The target was a viral protein from Organic Lake phycodnavirus 1, annotated as a periplasmic copper-binding protein NosD beta helix domain-containing protein. The sequence used may be just one of its domains.

Target sequence: MPNTEQFFMRLRECIPMNKMLSANPNVIQLLEKNLDKVNWYRLSSNPNAIQLLEKNLDKVNWDVLSKNPNAIHILEKNLDKVDWWGLSSNPNAIHILEKNLDKVKWNLLSSNPNAIPILEKNLDKVNWGWLSKNPNAIPILEKNLDNVSWYRLSKNPNAIPILEKNLDKVNWHRLSMNPNIFTCDIFIW

The site was mostly helical and mixed aromatic target residues (Y41, W85, W130, Y151) with basic ones (R42, K133, R152, K155, R174) and the acidic loop residue D83. The starting design was a 64-residue minibinder that met this surface mainly through its first helix.

Starting binder: MDDEEFDRAELAIGVYLLRHGVSNKKADILAPKMAQYVVDNGLEDILDDPEALAAFVQEELKKQ

Backbone model:
């Protein structure tokens, strides 16, 4: 069994495993008693840690917090500290991004599933490789097939209709990992 | 190849390159190459360590 310090180090590094534990009052209480051992970089990405992050804004990592979908109320009040790279990928930040198009990072926005209305109006700024993996971009991709990344599109869960019509362009390894490969009759048989 | 780790590596490296002034076209070429190297050599731990990622990408950029 690791000692207490090794336990805290492993806990900080395993933030995805901590999602269930972060909702546990005993884990939150433990972190509050040991703030000097908290990995604020990893905690800032945890959507279940918002209350602790709110109490410690001087310690948060703003780059990572900007990507945290549950942190929008914090980010709205601290736009001077926001990392626009992270915010551009944040699916819950569209209302902020719409009002700050001069600060948007278009490559990241191209992968943002909720940004389609913004992307449709700004096709000259789109990164087509990143858009190709955006599950909600199919209508845009269908009309612009000469720009798509077939490697990325082959794993896009909503791209099966496009892939069916373009089998010569499909990356078959990536397609084998597509979560919806078996929802289309042509690939089932 | 582990497509989940490749995708994670490509994203992290791509973002790093773009933040540090690499053009879209150059990043689209380099990010998959560097991501492949990461996966092929079992270096995925650097993706959770900003300093290690920066060191790796900067070393790879010097080879360009």
């Amino acid at each position: 069994m690791p000692n207490t310090e090794q336990f805290f180090m492993r806990l900080r590094e395993c933030i995805p495993m901590n999602k269930m534990l972060s909702a546990n009052p005993n884990v939150i209480q433990l972190l509050e008693k040991n703030l000097d051992k908290v990995n604020w970089y990893r905690l800032s990405s945890n959507p279940n840690a918002i209350q602790l992050l709110e109490k410690n804004l001087d310690k948060v990592n703003w780059d990572v917090l900007s990507k945290n979908p549950n942190a929008i109320h914090i980010l709205e009040k601290n736009l001077d500290k926001v990392d626009w790279w992270g915010l551009s990928s944040n699916p819950n930040a569209i209302h902020i991004l719409e009002k700050n198009l001069d600060k948007v990072k278009w490559n990241l926005l191209s992968s943002n599933p909720n940004a389609i209305p913004i992307l449709e109006k700004n096709l000259d700024k789109v990164n087509w490789g990143w858009l190709s993996k955006n599950p909600n971009a199919i209508p845009i991709l269908e009309k612009n097939l000469d720009n798509v990344s077939w490697y990325r599109l082959s794993k896009n869960p909503n791209a099966i209709p496009i892939l069916e019509k373009n089998l010569d362009k499909v990356n078959w390894h990536r397609l084998s990992m597509n979560p919806n490969i078996f929802t289309c009759d042509i690939f089932i048989w | 190849m582990d497509d989940e780790e490749f995708d994670r590596a490509e994203l992290a490296i791509g973002v790093y390159l773009l933040r540090h002034g690499v053009s879209n076209k150059k990043a689209d070429i380099l990010a998959p190459k560097m991501a492949q190297y990461v996966v092929d050599n079992g270096l995925e731990d650097i993706l959770d360590d900003p300093e290690a990622l920066a060191a790796f990408v900067q070393e790879e950029l010097k080879k360009q």

All structures and effects on binding described here were computed, not measured. Each step applied its mutations together to the best design so far and was compared with that design.

Step 1, F6H/D28I, ranked worse. Binder F6, in helix 1, had rested against target Y151, while D28, in helix 2, only grazed target N127 and W130. The variant could not be placed reliably on the target. A smaller, more polar ring at position 6 or a lost charge at 28 may have been responsible, and the starting design was kept.

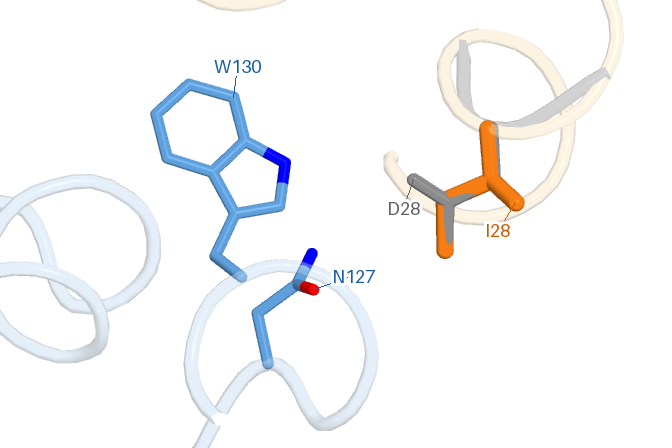
D28I overlaid on the earlier pose near target N127 and W130, with the old side chain gray, the new one orange and target residues blue. Here and below, any dashes link polar atoms that lie close in one sampled model; the discussion ignores those that don't recur across predictions.

In step 2, M1W/R19I was predicted to weaken binding. The binder's terminal M1 had made no lasting contact, but R19 in helix 1 had formed salt bridges with target D63 and D83 and lain against W85. Isoleucine cannot pair with an acid, which may explain why no dependable pose emerged. Neither mutation was retained.

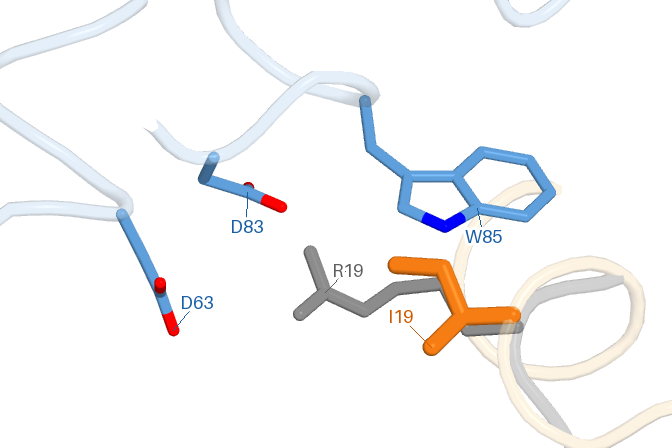
R19I overlaid on the earlier pose, with target D63, D83 and W85.

Step 3 introduced D7S/L18H, for a predicted loss. Both positions lay in helix 1, where D7 had paired with target K155 and R174, and L18 had nestled against target W85, N107 and W130. Serine removed the charge, and histidine brought polarity to a largely aromatic patch. The binding mode became uncertain, and the pair was dropped.

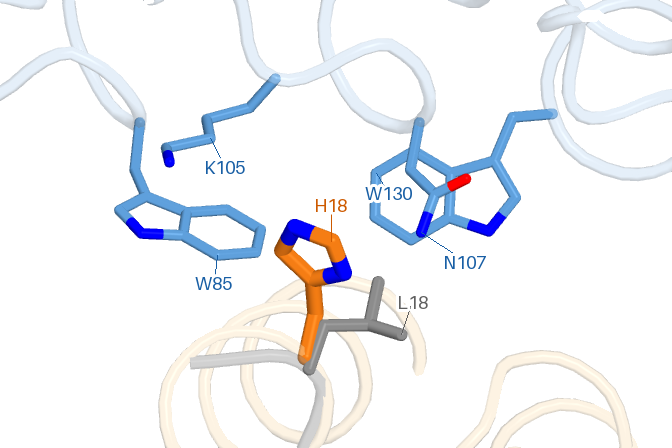
L18H overlaid on the earlier pose, with target W85, K105, N107 and W130.

L18P/D28E, in step 4, ranked worse and was discarded. No reliable pose was found. Proline shortened the side chain facing target W85, N107 and W130, and it lacks the backbone NH needed within a helix. It seemed a likelier cause than lengthening the acid at binder position 28, which had hardly reached the target.

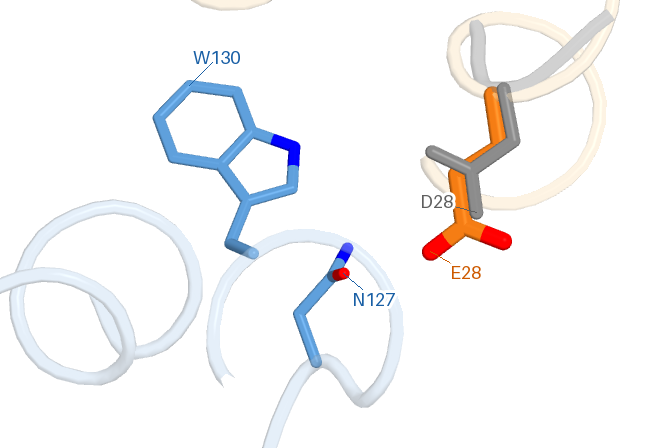
D28E overlaid on the earlier pose, with target N127 and W130.

Step 5 tested D7Y/R19K, which was predicted to weaken binding. Tyrosine could not replace the salt bridges from binder D7 to target K155 and R174. Lysine kept the charge facing target D63 and D83, but lacked the flat guanidinium group that lets arginine lie on a ring such as target W85. The variant's placement was unresolved, and the starting design stayed in place.

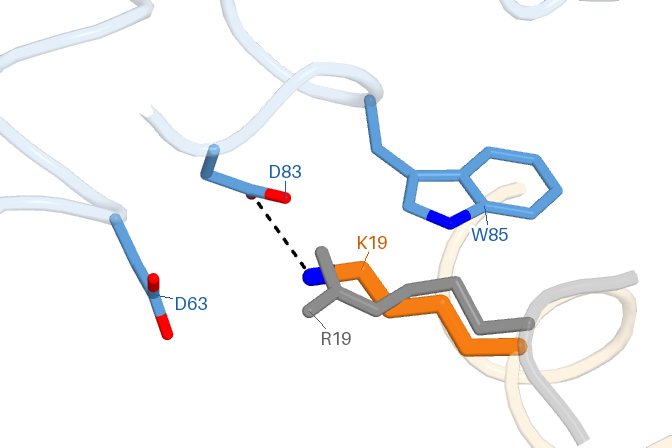
R19K with target D63, D83 and W85.

With L11F/N24D, step 6 gave a predicted gain. In helix 1, F11 packed against target W130 as leucine had, now offering an aromatic face to the indole. In helix 2, D24 kept the hydrogen bond to target N107 and added one to N127, plausibly because a carboxylate is a good acceptor for asparagine amides. Either mutation could have contributed, and both entered the best design so far.

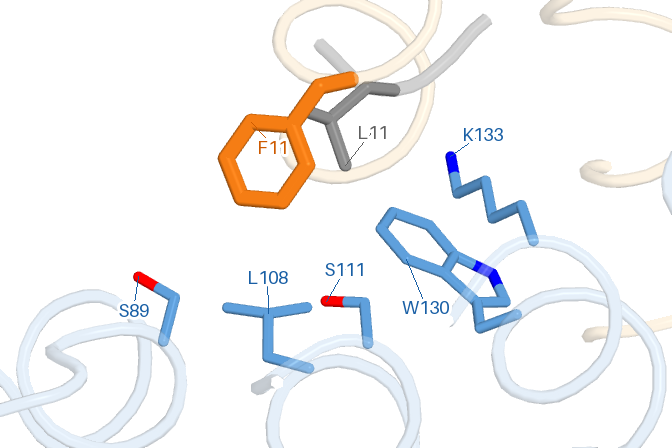
L11F with target S89, L108, S111, W130 and K133.

Step 7 combined E10D/V15T/D28E and ranked better. In helix 1, the shorter D10 kept the salt bridge to target R152 and also engaged K133, while T15, similar in shape to valine, still lay against target L108. Binder D28 had by now formed a salt bridge with R152, which E28 exchanged for a hydrogen bond to target S149. Farther away, binder D48 gained packing and a salt bridge with target R42. Better charge pairing may have helped, and all three mutations were carried forward. D28E had thus appeared in both a loss and a gain, showing how little a combined step reveals about one mutation.

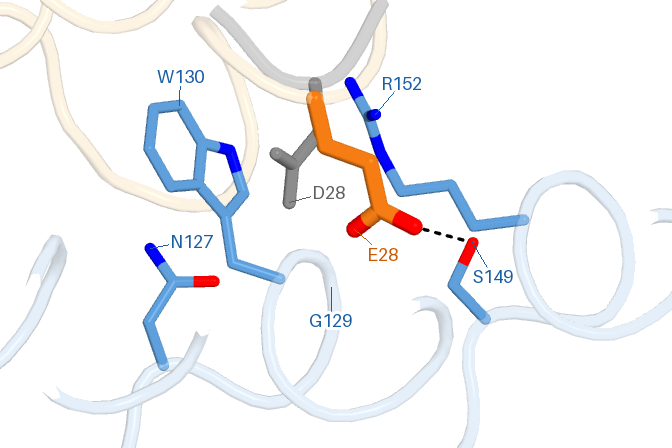
D28E with target N127, G129, W130, S149 and R152.

R19A/D24Y, in step 8, produced a large predicted loss and was rejected. Alanine removed the side chain that had paired with target D83 and covered W85. Tyrosine put a bulky ring where binder D24 had hydrogen-bonded to target N107 and pressed against N127. Disturbing both polar anchors probably explained the lack of a credible pose.

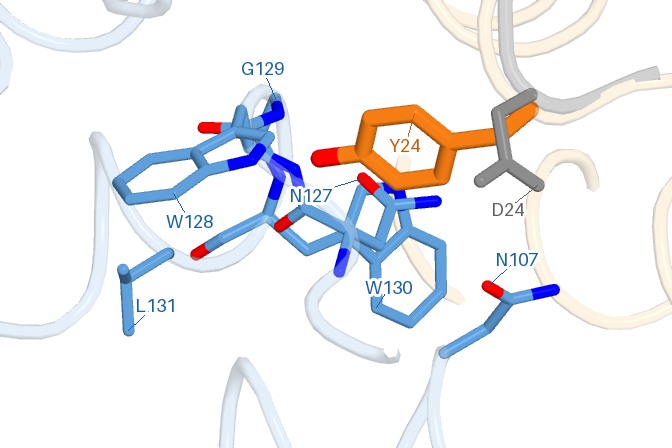
D24Y overlaid on the earlier pose, with target N107, N127, W128, G129, W130 and L131.

In step 9, P32F/P50M ranked worse. The larger side chains kept the prolines' partners, with F32 in helix 2 on target Y151 and M50 in helix 4 on target Y41. Binder D3 showed packing on target K155 and a salt bridge to R174, whereas binder D48 lost its salt bridge to target R42. These mixed changes did not clearly explain the result, and the step 7 design was kept.

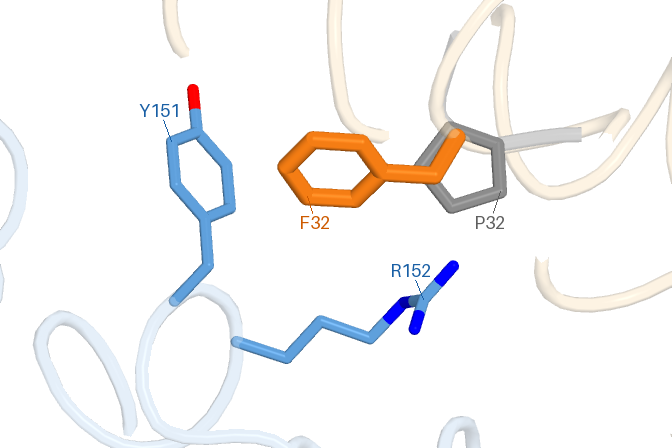
P32F with target Y151 and R152, the old binder overlaid on the new pose.

Step 10 made the helix 1 mutations F11N/G14V/R19M, which were predicted to weaken binding greatly. Asparagine replaced the ring lying on target W130, valine added bulk where glycine had just brushed that tryptophan, and methionine removed the charge facing target D83. Any of these could have left the model without a settled binding mode. None was kept.

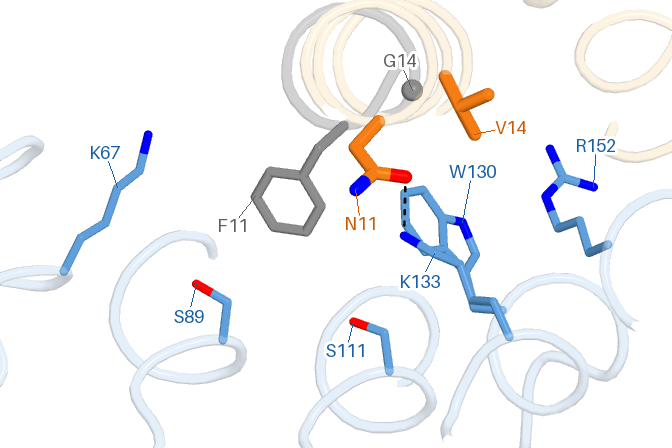
F11N and G14V with target K67, S89, S111, W130, K133 and R152.

D10Q/F11I ranked far worse in step 11 and was set aside. Neutral glutamine could not reproduce the salt bridges from binder D10 to target K133 and R152. Isoleucine remained hydrophobic, but its β-branched shape may have suited target W130 less well than leucine or phenylalanine. With no trustworthy pose, the new contacts could not be assessed.

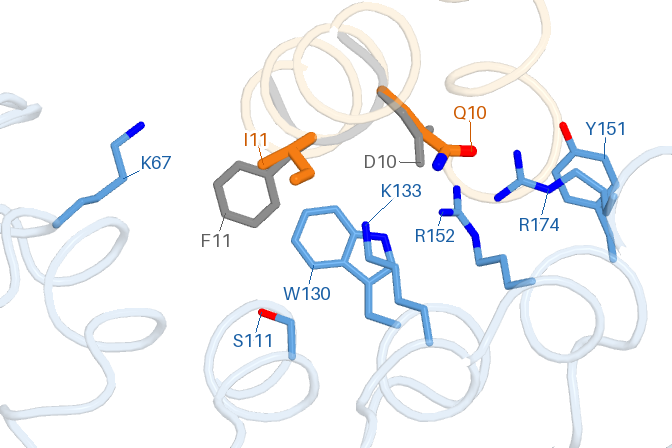
F11I and D10Q overlaid on the earlier pose, with target K67, S111, W130, K133, Y151, R152 and R174.

Step 12, L18I/P50E, resulted in a predicted loss. Binder I18 still touched target W85, N107 and W130, and E50 still rested on target Y41, although the salt bridge from binder D48 to target R42 disappeared. A subtly poorer fit at either mutated position was possible, but the contacts gave no clear cause. The step 7 design remained the best so far.

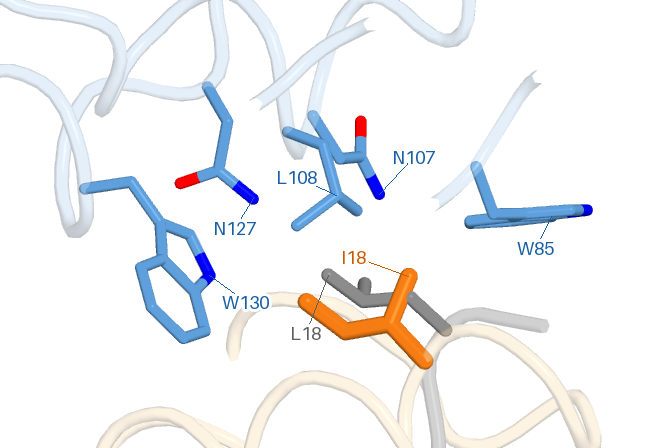
L18I with target W85, N107, L108, N127 and W130.

In step 13, F6L/P32I was predicted to strengthen binding. Binder F6 had by then been only skimming target Y151 and R174, whereas the more flexible leucine settled against R174. I32 kept the contact with target Y151, perhaps also suiting helix 2 better than proline, and binder D7 gained packing on target K155. The salt bridge from binder D48 to target R42 vanished here too, suggesting that it was dispensable. Both mutations were adopted.

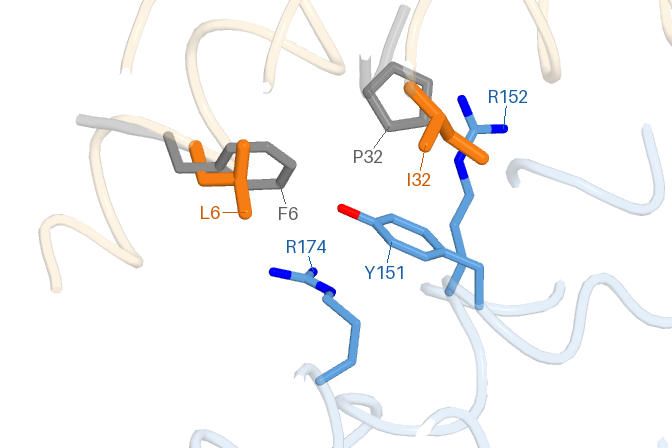
F6L and P32I with target Y151, R152 and R174.

Step 14 tried D7P/L18V and ranked far worse. Proline removed the acid that had paired with target K155 and R174, and probably distorted helix 1. Valine offered less reach toward target W85, N107 and W130. The variant had no well-defined position on the target, and the step 13 design was retained.

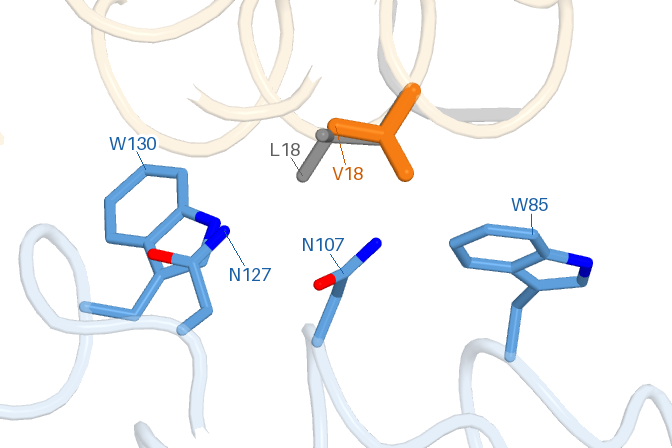
L18V overlaid on the earlier pose, with target W85, N107, N127 and W130.

For D3S/A27S, step 15 returned a predicted gain. Early in helix 1, S3 kept the contact with target M177 but gave up the aspartate's salt bridges to K155 and R174. In helix 2, position 27 made no persistent target contact before or after. Binder L18 also lost its packing on target W130, and binder D24 its hydrogen bond to target N107. The contacts did not account for the gain, and both mutations were kept.

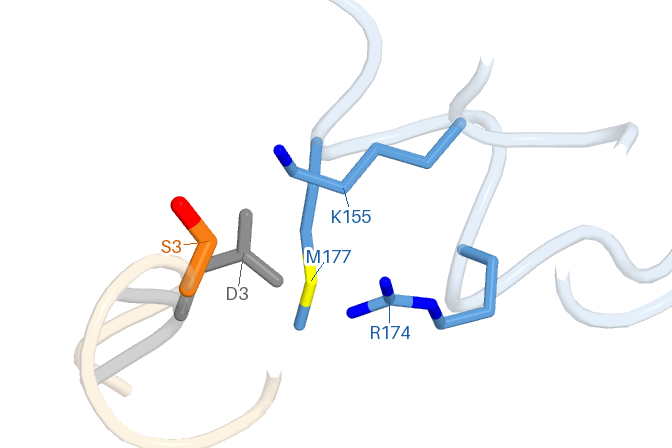
D3S with target K155, R174 and M177.

The step 15 design was the best overall. It carried D3S/F6L/E10D/L11F/V15T/N24D/A27S/D28E/P32I, ranked far better than the start and had a confidently predicted interface.

Final binder: MDSEELDRADFAIGTYLLRHGVSDKKSEILAIKMAQYVVDNGLEDILDDPEALAAFVQEELKKQ

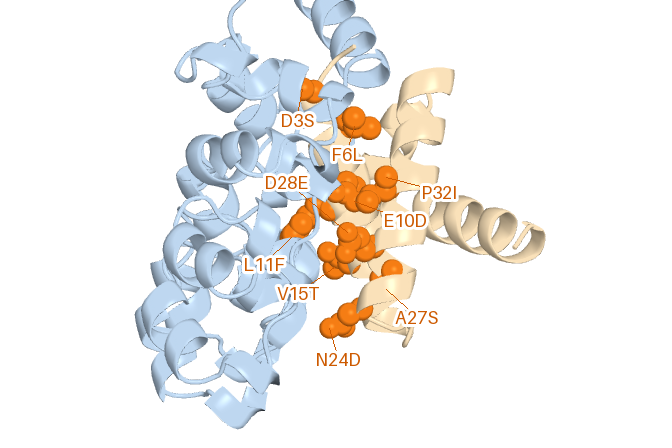
The final complex, with the target pale blue, the binder pale orange and the side chains that differ from the start as orange spheres.

No mutation was tested alone, so the preferences at individual positions remained inferences. The predictions favored a first helix that matched the target's alternating charged and aromatic patches. This meant acids at binder positions 7 (to target K155 and R174) and 10 (to R152), phenylalanine at 11 (on L108 and W130), leucine at 18 (on W85 and N107) and arginine at 19 (to D83 and on W85). Around that core, they favored compact side chains, with binder L6 on target R174 and M177, S3 on M177 and T15 on L108. In helix 2, binder D24 lay against target N127, E28 met S149 and R152, and I32 covered Y151. Binder D48 and P50 added peripheral packing on target R42 and Y41.

The predictions disfavored every variant that replaced binder D7, L18 or R19, even with lysine at 19 or isoleucine at 18. They also argued against proline within helix 1, a neutral residue at 10, polar or β-branched residues at 11, and added bulk at 14, 24 or 50. Not every salt bridge needed preserving, since those from binder positions 3 and 48 were lost in designs that ranked better.